Researcher: A phenylalanine stands out at this site, beside a leucine near the end of the target, a DUF4351 domain-containing protein from Gammaproteobacteria.

The target sequence is: MGYMAIYKRESFAKGIEQGIERGIEQGIERGIDKGRAATLRKQLQLKFRDLNADVLARLDNASETELELWTERILFADSVEAVFEG

The starting minibinder, 94 residues long, is: SEEAIAADEANPEEAVRRWNRTLGRIRDLLLAWIALEKEEAAEAGGEGGEAKLRHMESVKNYWLAVVLRRVRSETRNPRVHRRLREVLAELRAA

Computed backbone of the complex, before any changes:
Amino acid sequence: MGYMAIYKRESFAKGIEQGIERGIEQGIERGIDKGRAATLRKQLQLKFRDLNADVLARLDNASETELELWTERILFADSVEAVFEG
Amino acid sequence: SEEAIAADEANPEEAVRRWNRTLGRIRDLLLAWIALEKEEAAEAGGEGGEAKLRHMESVKNYWLAVVLRRVRSETRNPRVHRRLREVLAELRAA
């Protein structure tokens, strides 16, 4: 890999990171909350497969604050319980 | 957090292995979710399908930002951050 190829890859990667940072505020404000329970359910099913009735009920009854917290947790959680309990 | 960074720096080779595994699992999960959303958008078609894709892009960008913030808060390891940027670029292009 030549010097110019390394330099271009690193500059491109920095641009991606900066663009994602700007997207945080825009994505949050543009109604990402709508359908968040449905999106989280799909992610839970993809990651952990079958969800029992208690989990589905928690999603249906979740507050905006709970959905926000669980959405951040699911990417790193090792179990359904870790998403809800921390 | 300063505690997470300190723990990460105490064993940087293990940190790289752990983070590569974690970031790989996140990439695979989000790619699977993106594929599912695209199938549903194609089935809906028309304006409904276009709205589904716009919603998917908003959710995707939010989750990429969550990953970026979490990695920054837990490690300064340059090999982990290089892997992070590779994963973020792949997911944005998807």
């Amino acid at each position: 890999m030549g010097y110019m190829a390394i330099y271009k890859r690193e500059s491109f990667a920095k641009g991606i990171e900066q663009g994602i940072e700007r997207g945080i505020e825009q994505g949050i404000e543009r109604g990402i909350d709508k359908g968040r329970a449905a999106t989280l359910r799909k992610q839970l099913q993809l990651k952990f497969r079958d969800l029992n009735a208690d989990v589905l009920a928690r999603l249906d009854n979740a507050s905006e604050t709970e959905l926000e917290l669980w959405t951040e947790r699911i990417l790193f959680a090792d179990s359904v319980e870790a998403v809800f309990e921390g | 957090s300063e505690e997470a960074i300190a723990a990460d720096e105490a064993n940087p080779e293990e940190a790289v292995r752990r983070w590569n595994r974690t970031l790989g699992r996140i990439r695979d999960l989000l790619l699977a979710w993106i594929a599912l959303e695209k199938e549903e958008a194609a089935e809906a078609g028309g304006e409904g399908g276009e709205a589904k894709l716009r919603h998917m892009e908003s959710v995707k960008n939010y989750w990429l930002a969550v990953v970026l913030r979490r990695v920054r808060s837990e490690t300064r390891n340059p090999r982990v951050h290089r892997r992070l940027r590779e994963v973020l670029a792949e997911l944005r292009a998807a």

How do they meet?

Modeller: The structures and every judgment about binding are computed, with nothing measured. Binder helices 2 and 3 surround that hydrophobic pair, target Leu75 and Phe76, while binder Glu37 and Glu40 form salt bridges with target Lys42. Each variant carries substitutions in the binder and is compared with the parent, the best design so far.

Researcher: What do Ala65Met and Arg70Phe do in helix 3?

Modeller: The variant ranks far worse. In the parent, Ala65 rests against target Ile24 and Arg70 against target Phe76. The variant cannot be placed reliably, so contacts cannot show which substitution is responsible.

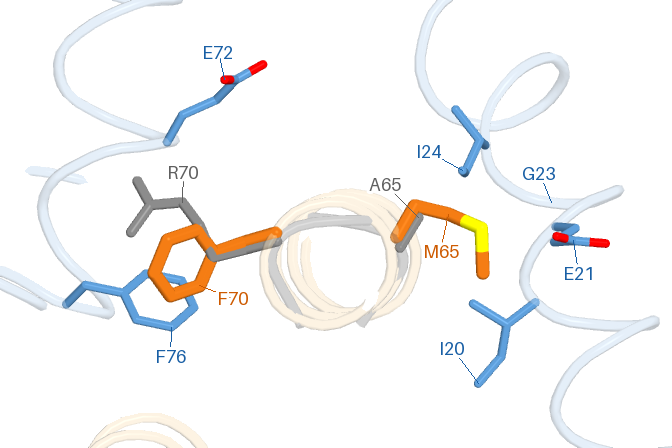
Ala65Met and Arg70Phe are overlaid on the parent's pose, with old side chains gray, new ones orange, and target Ile20, Glu21, Gly23, Ile24, Glu72 and Phe76 blue. Only one of the repeated predictions is pictured each time, with dashes for its possible hydrogen bonds; only those that persist from model to model count as bonds in the text.

Researcher: And Leu30Ser with Arg70Tyr?

Modeller: That pair comes out far behind in the prediction. The parent's Leu30 and Arg70 touch target Leu75 and Phe76 respectively. Serine may remove useful hydrophobic cover, but no dependable pose emerges to check this.

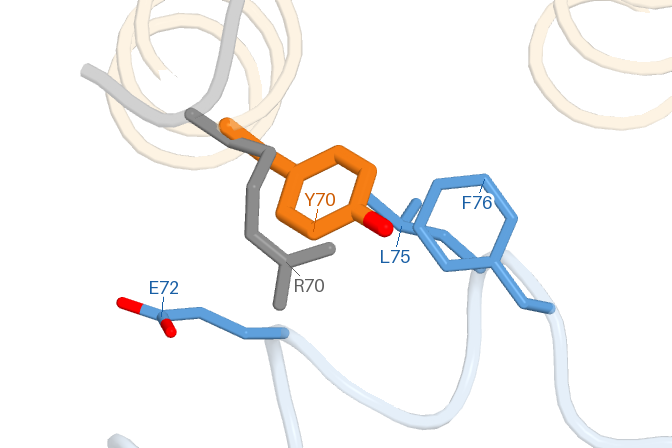
Arg70Tyr appears with target Glu72, Leu75 and Phe76.

Researcher: How about Leu29Met and Leu68Arg?

Modeller: They rank worse. Leu29, in helix 2, lies against target Gln43, Leu46 and Lys47, and Leu68, in helix 3, against target Glu17 and Glu21. Arginine could in principle pair with those acids, but the variant's placement is uncertain.

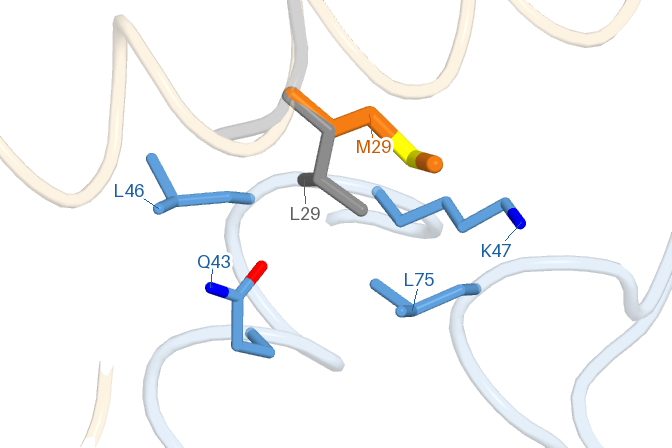
Leu29Met is overlaid on the parent's pose beside target Gln43, Leu46, Lys47 and Leu75.

Researcher: What about Ala65Leu alone?

Modeller: It ranks about the same, so the parent stays. Leucine reaches target Glu21, Glu25 and Ile28 instead of Ile24, and binder Arg69 moves its salt bridge from target Glu72 to Glu25. The exchange appears roughly even.

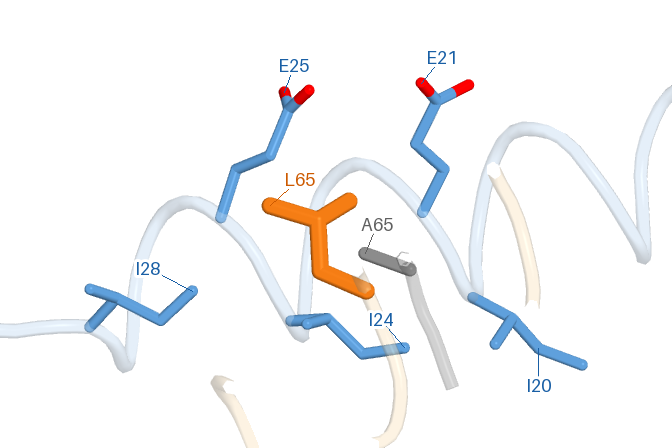
Ala65Leu is shown with target Ile20, Glu21, Ile24, Glu25 and Ile28.

Researcher: What follows from Ile26Phe and Arg92Met?

Modeller: The variant comes out behind in the prediction. Ile26, in helix 2, sits against target Leu75 and Phe76, and Arg92, in helix 4, against target Ile20. The new pose is too doubtful to explain the decline.

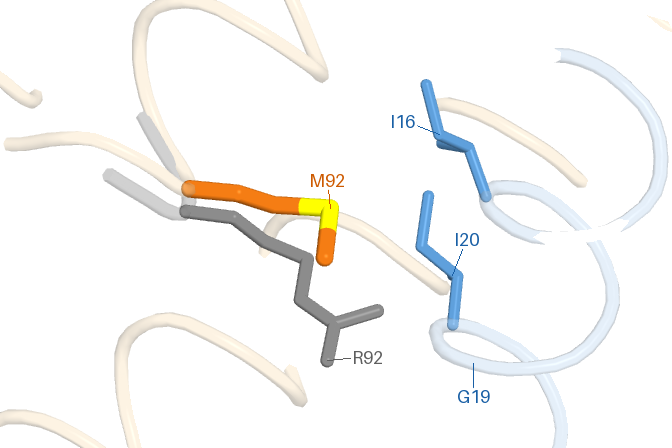
Arg92Met appears with target Ile16, Gly19 and Ile20.

Researcher: And Tyr62Lys with Leu64Tyr, in helix 3?

Modeller: This variant ranks better and becomes the parent. Tyr62 touches target Ile28, Ile32 and Thr71, whereas Lys62 lies near the similarly charged target Arg36. Leu64 touches target Ile20, whereas Tyr64 has no consistent partner.

The binder also shifts. Its Lys52 approaches target Lys42, its Leu29 leaves target Gln43, and its Trp63 loses target Thr39 and a hydrogen bond to the backbone of target Thr71. These contacts do not explain the gain, which may reflect the new pose as a whole.

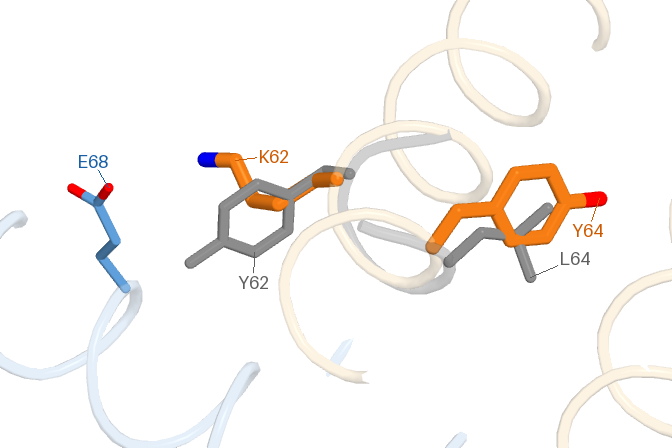
Tyr62Lys and Leu64Tyr are shown with target Glu68, the old binder overlaid on the new pose.

Researcher: What do Leu36Ile and Glu40Asp do in helix 2?

Modeller: Together they rank worse. Position 36 moves its packing from target Lys42 to Leu46, while Asp40 keeps the salt bridge to target Lys42. Either the altered branching or the shorter acid could fit less well.

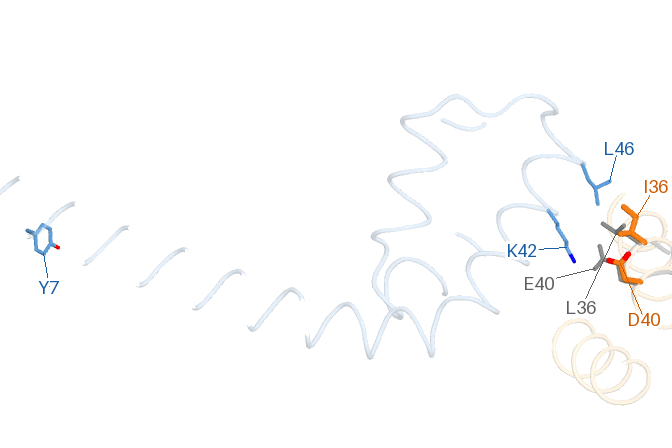
Leu36Ile and Glu40Asp appear with target Tyr7, Lys42 and Leu46.

Researcher: How does Ile26Tyr fare?

Modeller: It comes out behind in the prediction. Tyrosine still meets target Leu75 and Phe76, but binder Arg25 loses its salt bridge to target Asp78. The bulkier ring may disturb the neighbouring fit.

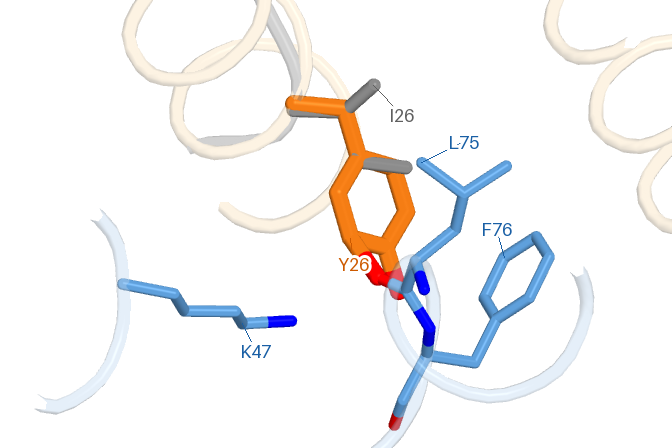
Ile26Tyr is shown with target Lys47, Leu75 and Phe76, the old binder overlaid on the new pose.

Researcher: And Glu40Ile with His55Gln?

Modeller: That variant ranks far worse. Ile40 touches target Lys42 but cannot form glutamate's salt bridge. In helix 3, His55 hydrogen-bonds to target Thr39, while Gln55 only grazes target Gly35. Binder Leu29 regains target Gln43, apparently too little to offset the polar losses.

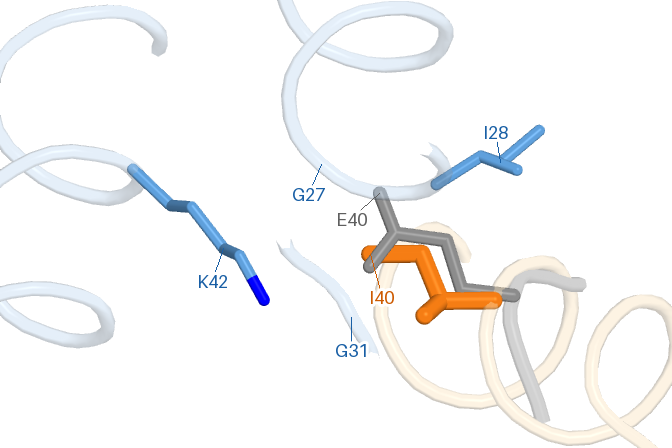
Glu40Ile is shown with target Gly27, Ile28, Gly31 and Lys42, the old binder overlaid on the new pose.

Researcher: What about Ala32Ile and Val66Thr?

Modeller: The prediction puts them far behind. Ala32 contacts target Leu46, and Val66 contacts target Glu72 and Leu75. Added bulk at the first or a hydroxyl at the second might spoil the packing, though the variant has no trustworthy pose.

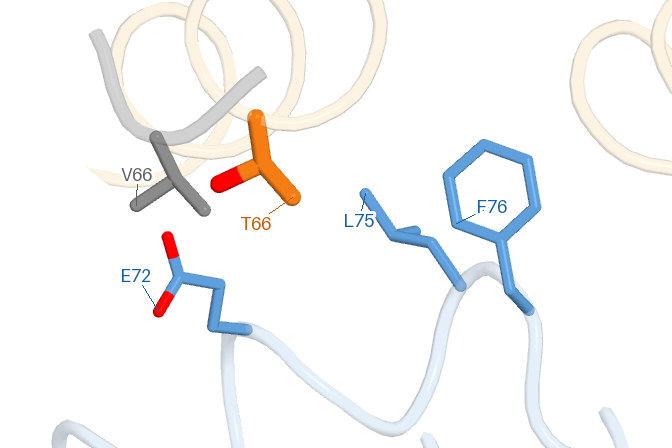
Val66Thr appears with target Glu72, Leu75 and Phe76.

Researcher: How do Lys52Glu and Arg70Phe compare with the parent?

Modeller: They rank worse. Glu52 removes a positive charge near target Lys42 but hardly reaches that lysine, and Phe70 lies against target Phe76 as arginine does. The contacts offer no clear cause.

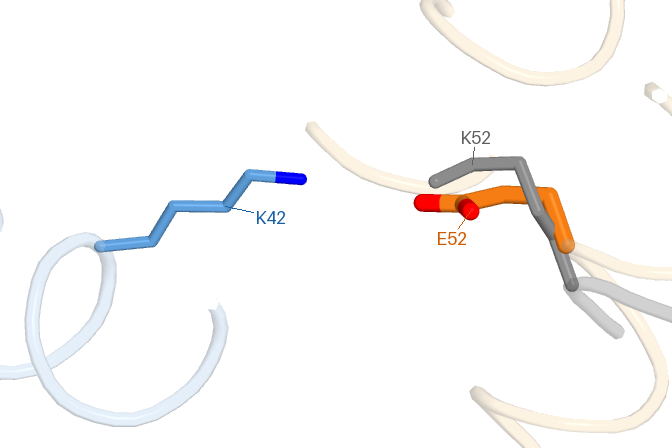
Lys52Glu is shown with target Lys42.

Researcher: And Ile26Val with Glu40Gln?

Modeller: This pair comes out behind in the prediction. The smaller valine keeps target Phe76 but loses Leu75, and glutamine replaces the salt bridge to target Lys42 with a hydrogen bond. Either loss could matter.

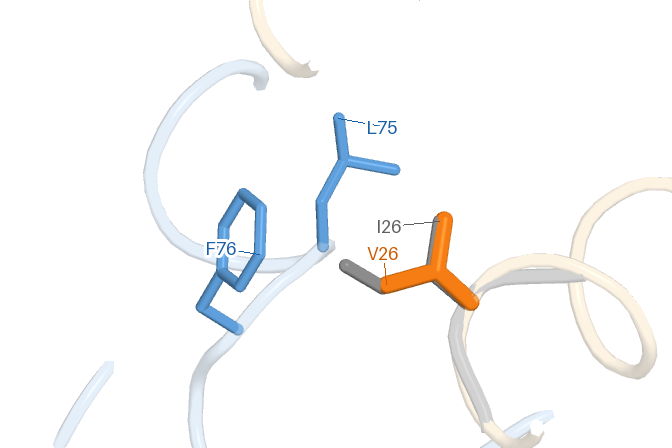
Ile26Val appears with target Leu75 and Phe76.

Researcher: What does Trp63Ser do in helix 3?

Modeller: It ranks far better and is carried forward. Tryptophan spans target Gln43, Thr71 and Leu75, while serine touches only Leu75. Binder Leu29 regains target Gln43, and binder His55 settles against target Gly35 and hydrogen-bonds to its backbone, although binder Trp33 loses target Leu46. Removing the large ring plausibly lets the helices seat better.

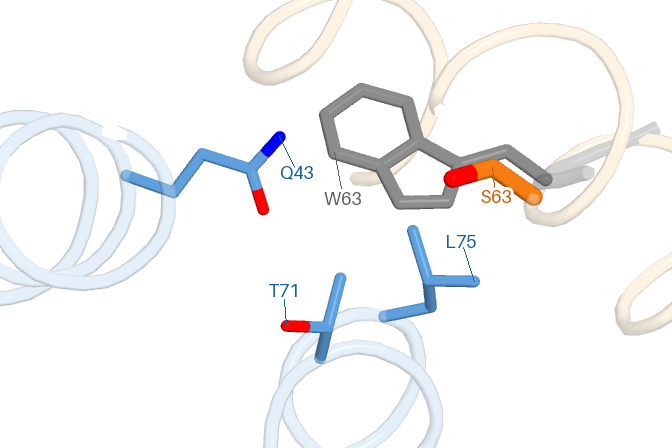
Trp63Ser is shown with target Gln43, Thr71 and Leu75.

Researcher: How about Thr22Trp and Trp33Gln in helix 2?

Modeller: They come out far behind in the prediction. Position 22 still touches target Phe76. Gln33 hydrogen-bonds to target Gln43 but lacks tryptophan's contact with target Thr39, and binder His55 loses its backbone hydrogen bond. New packing of binder Trp19 against target Phe76 and binder Leu29 against target Leu46 seems not to compensate.

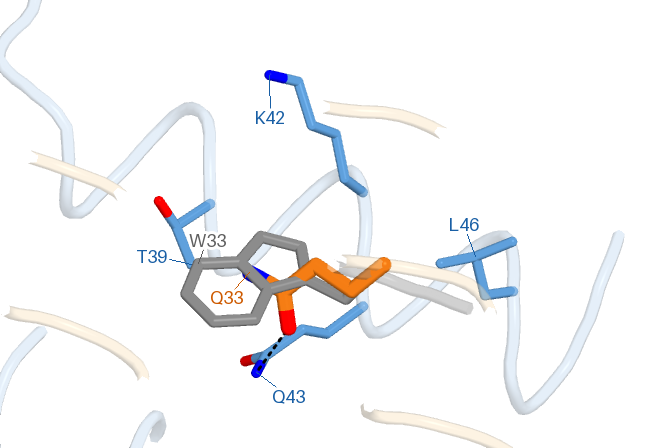
Trp33Gln appears with target Thr39, Lys42, Gln43 and Leu46.

Researcher: And Ala10Pro with Lys62Leu?

Modeller: The ranking is about level, and the parent stays. Position 10, in helix 1, has no lasting target contact either way. Lys62 by now pairs with target Glu68 while lying near target Arg36, whereas leucine just brushes target Arg36, Thr71 and Glu72. Losing an attraction and a repulsion together may cancel out.

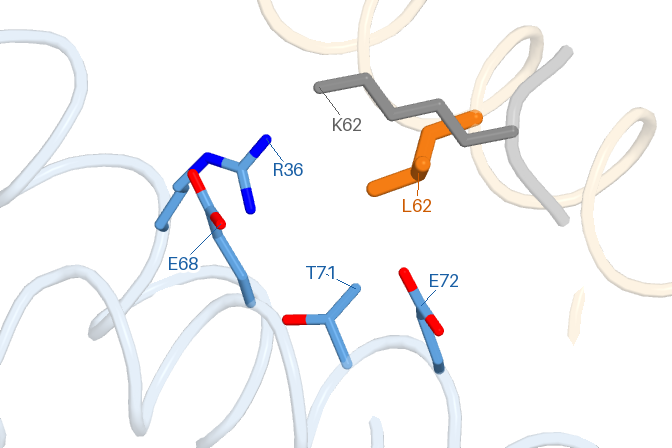
Lys62Leu is shown with target Arg36, Glu68, Thr71 and Glu72.

Researcher: What about Glu9Asp and Lys60Arg?

Modeller: They rank about the same and are not kept. Both preserve charge, and neither position steadily touches the target before or after. Binder Trp19 gains contact with target Phe76, without evident benefit.

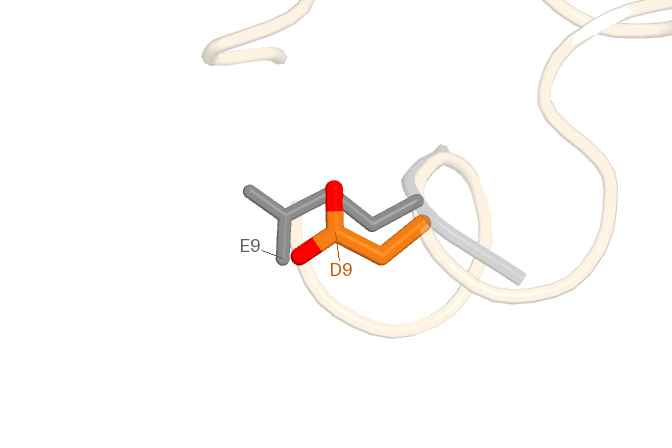
Glu9Asp is shown with no target residue near enough to draw.

Researcher: How do Leu29Ala and His55Leu fare?

Modeller: The variant ranks worse. Alanine gives up leucine's contacts with target Gln43 and Lys47. Leu55 still touches target Gly35, but loses target Arg36 and histidine's hydrogen bonds to target Gly35 and Thr39. Binder Glu40 adds packing against target Lys42, yet the losses probably outweigh it.

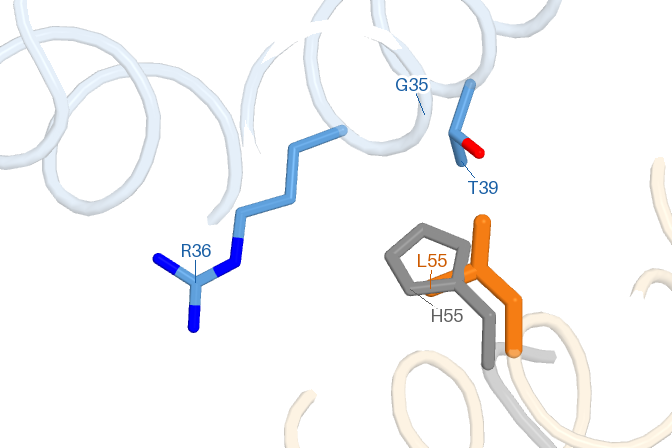
His55Leu appears with target Gly35, Arg36 and Thr39.

Researcher: And Leu29Val with Glu37Trp?

Modeller: In the prediction they come out far behind. Valine reaches target Lys47 but not Gln43, and tryptophan leans on target Lys42 without glutamate's complementary charge. Binder Lys52 no longer sits near that lysine, but any relief appears insufficient.

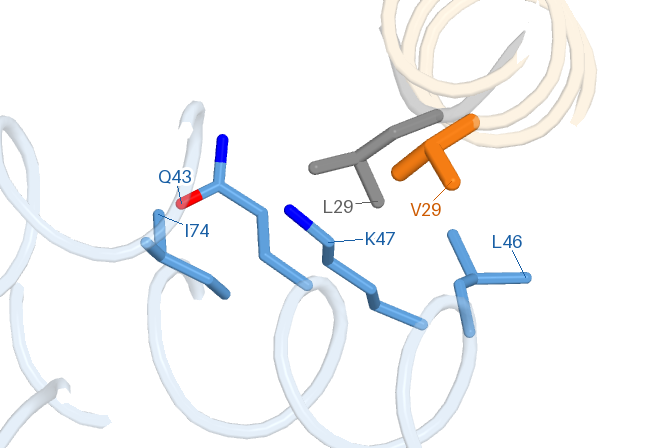
Leu29Val is shown with target Gln43, Leu46, Lys47 and Ile74.

Researcher: What do Ala10Gly and Ser63Glu do?

Modeller: They rank far worse. Ala10 has no steady target partner, and Ser63 touches target Leu75. A larger, charged side chain may suit that leucine poorly, and glycine may loosen helix 1, but the pose is too uncertain to tell.

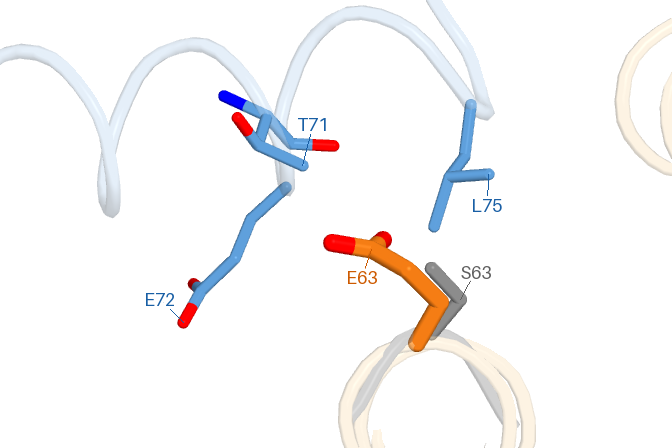
Ser63Glu is overlaid on the parent's pose beside target Thr71, Glu72 and Leu75.

Researcher: Which design is best overall?

Modeller: The one carrying Tyr62Lys, Leu64Tyr and Trp63Ser. It ranks far better than the start, and its interface is predicted with confidence.

Its sequence is: SEEAIAADEANPEEAVRRWNRTLGRIRDLLLAWIALEKEEAAEAGGEGGEAKLRHMESVKNKSYAVVLRRVRSETRNPRVHRRLREVLAELRAA

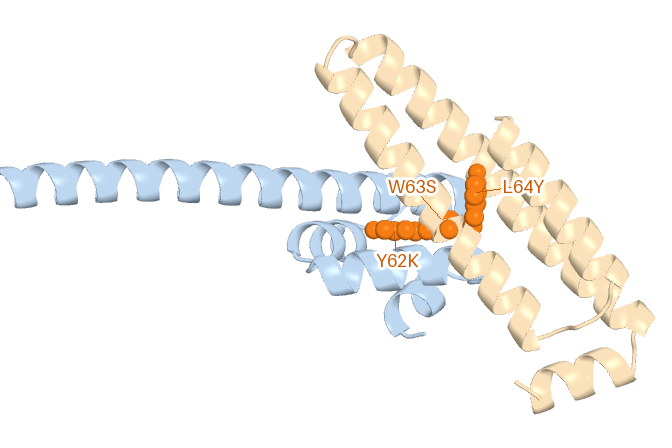
The final complex has the target in pale blue, the binder in pale orange, and side chains that differ from the start as orange spheres.

Researcher: What does this target want from a binder?

Modeller: The predictions favor cover for target Leu75 and Phe76, supplied by binder Ile26, Leu30, Val66 and Val67, along with Thr22 and Arg70. At binder position 26, isoleucine ranks better than tyrosine, and the variants containing phenylalanine or valine also fall behind. The clearest gain is at binder position 63, where small, neutral serine comes out far ahead of tryptophan.

Along the target helix bearing Lys42, they favor binder Glu37 and Glu40 for salt bridges, Leu29 and Trp33 for packing around target Gln43, and binder His55 for hydrogen bonds to target Gly35 and Thr39.

They argue against large rings at binder positions 26 and 63. More tentatively, since these substitutions come only in pairs, they argue against an acid at 63, neutralizing either glutamate, shortening Leu29, replacing Trp33 or His55, and making Leu30 or Val66 polar.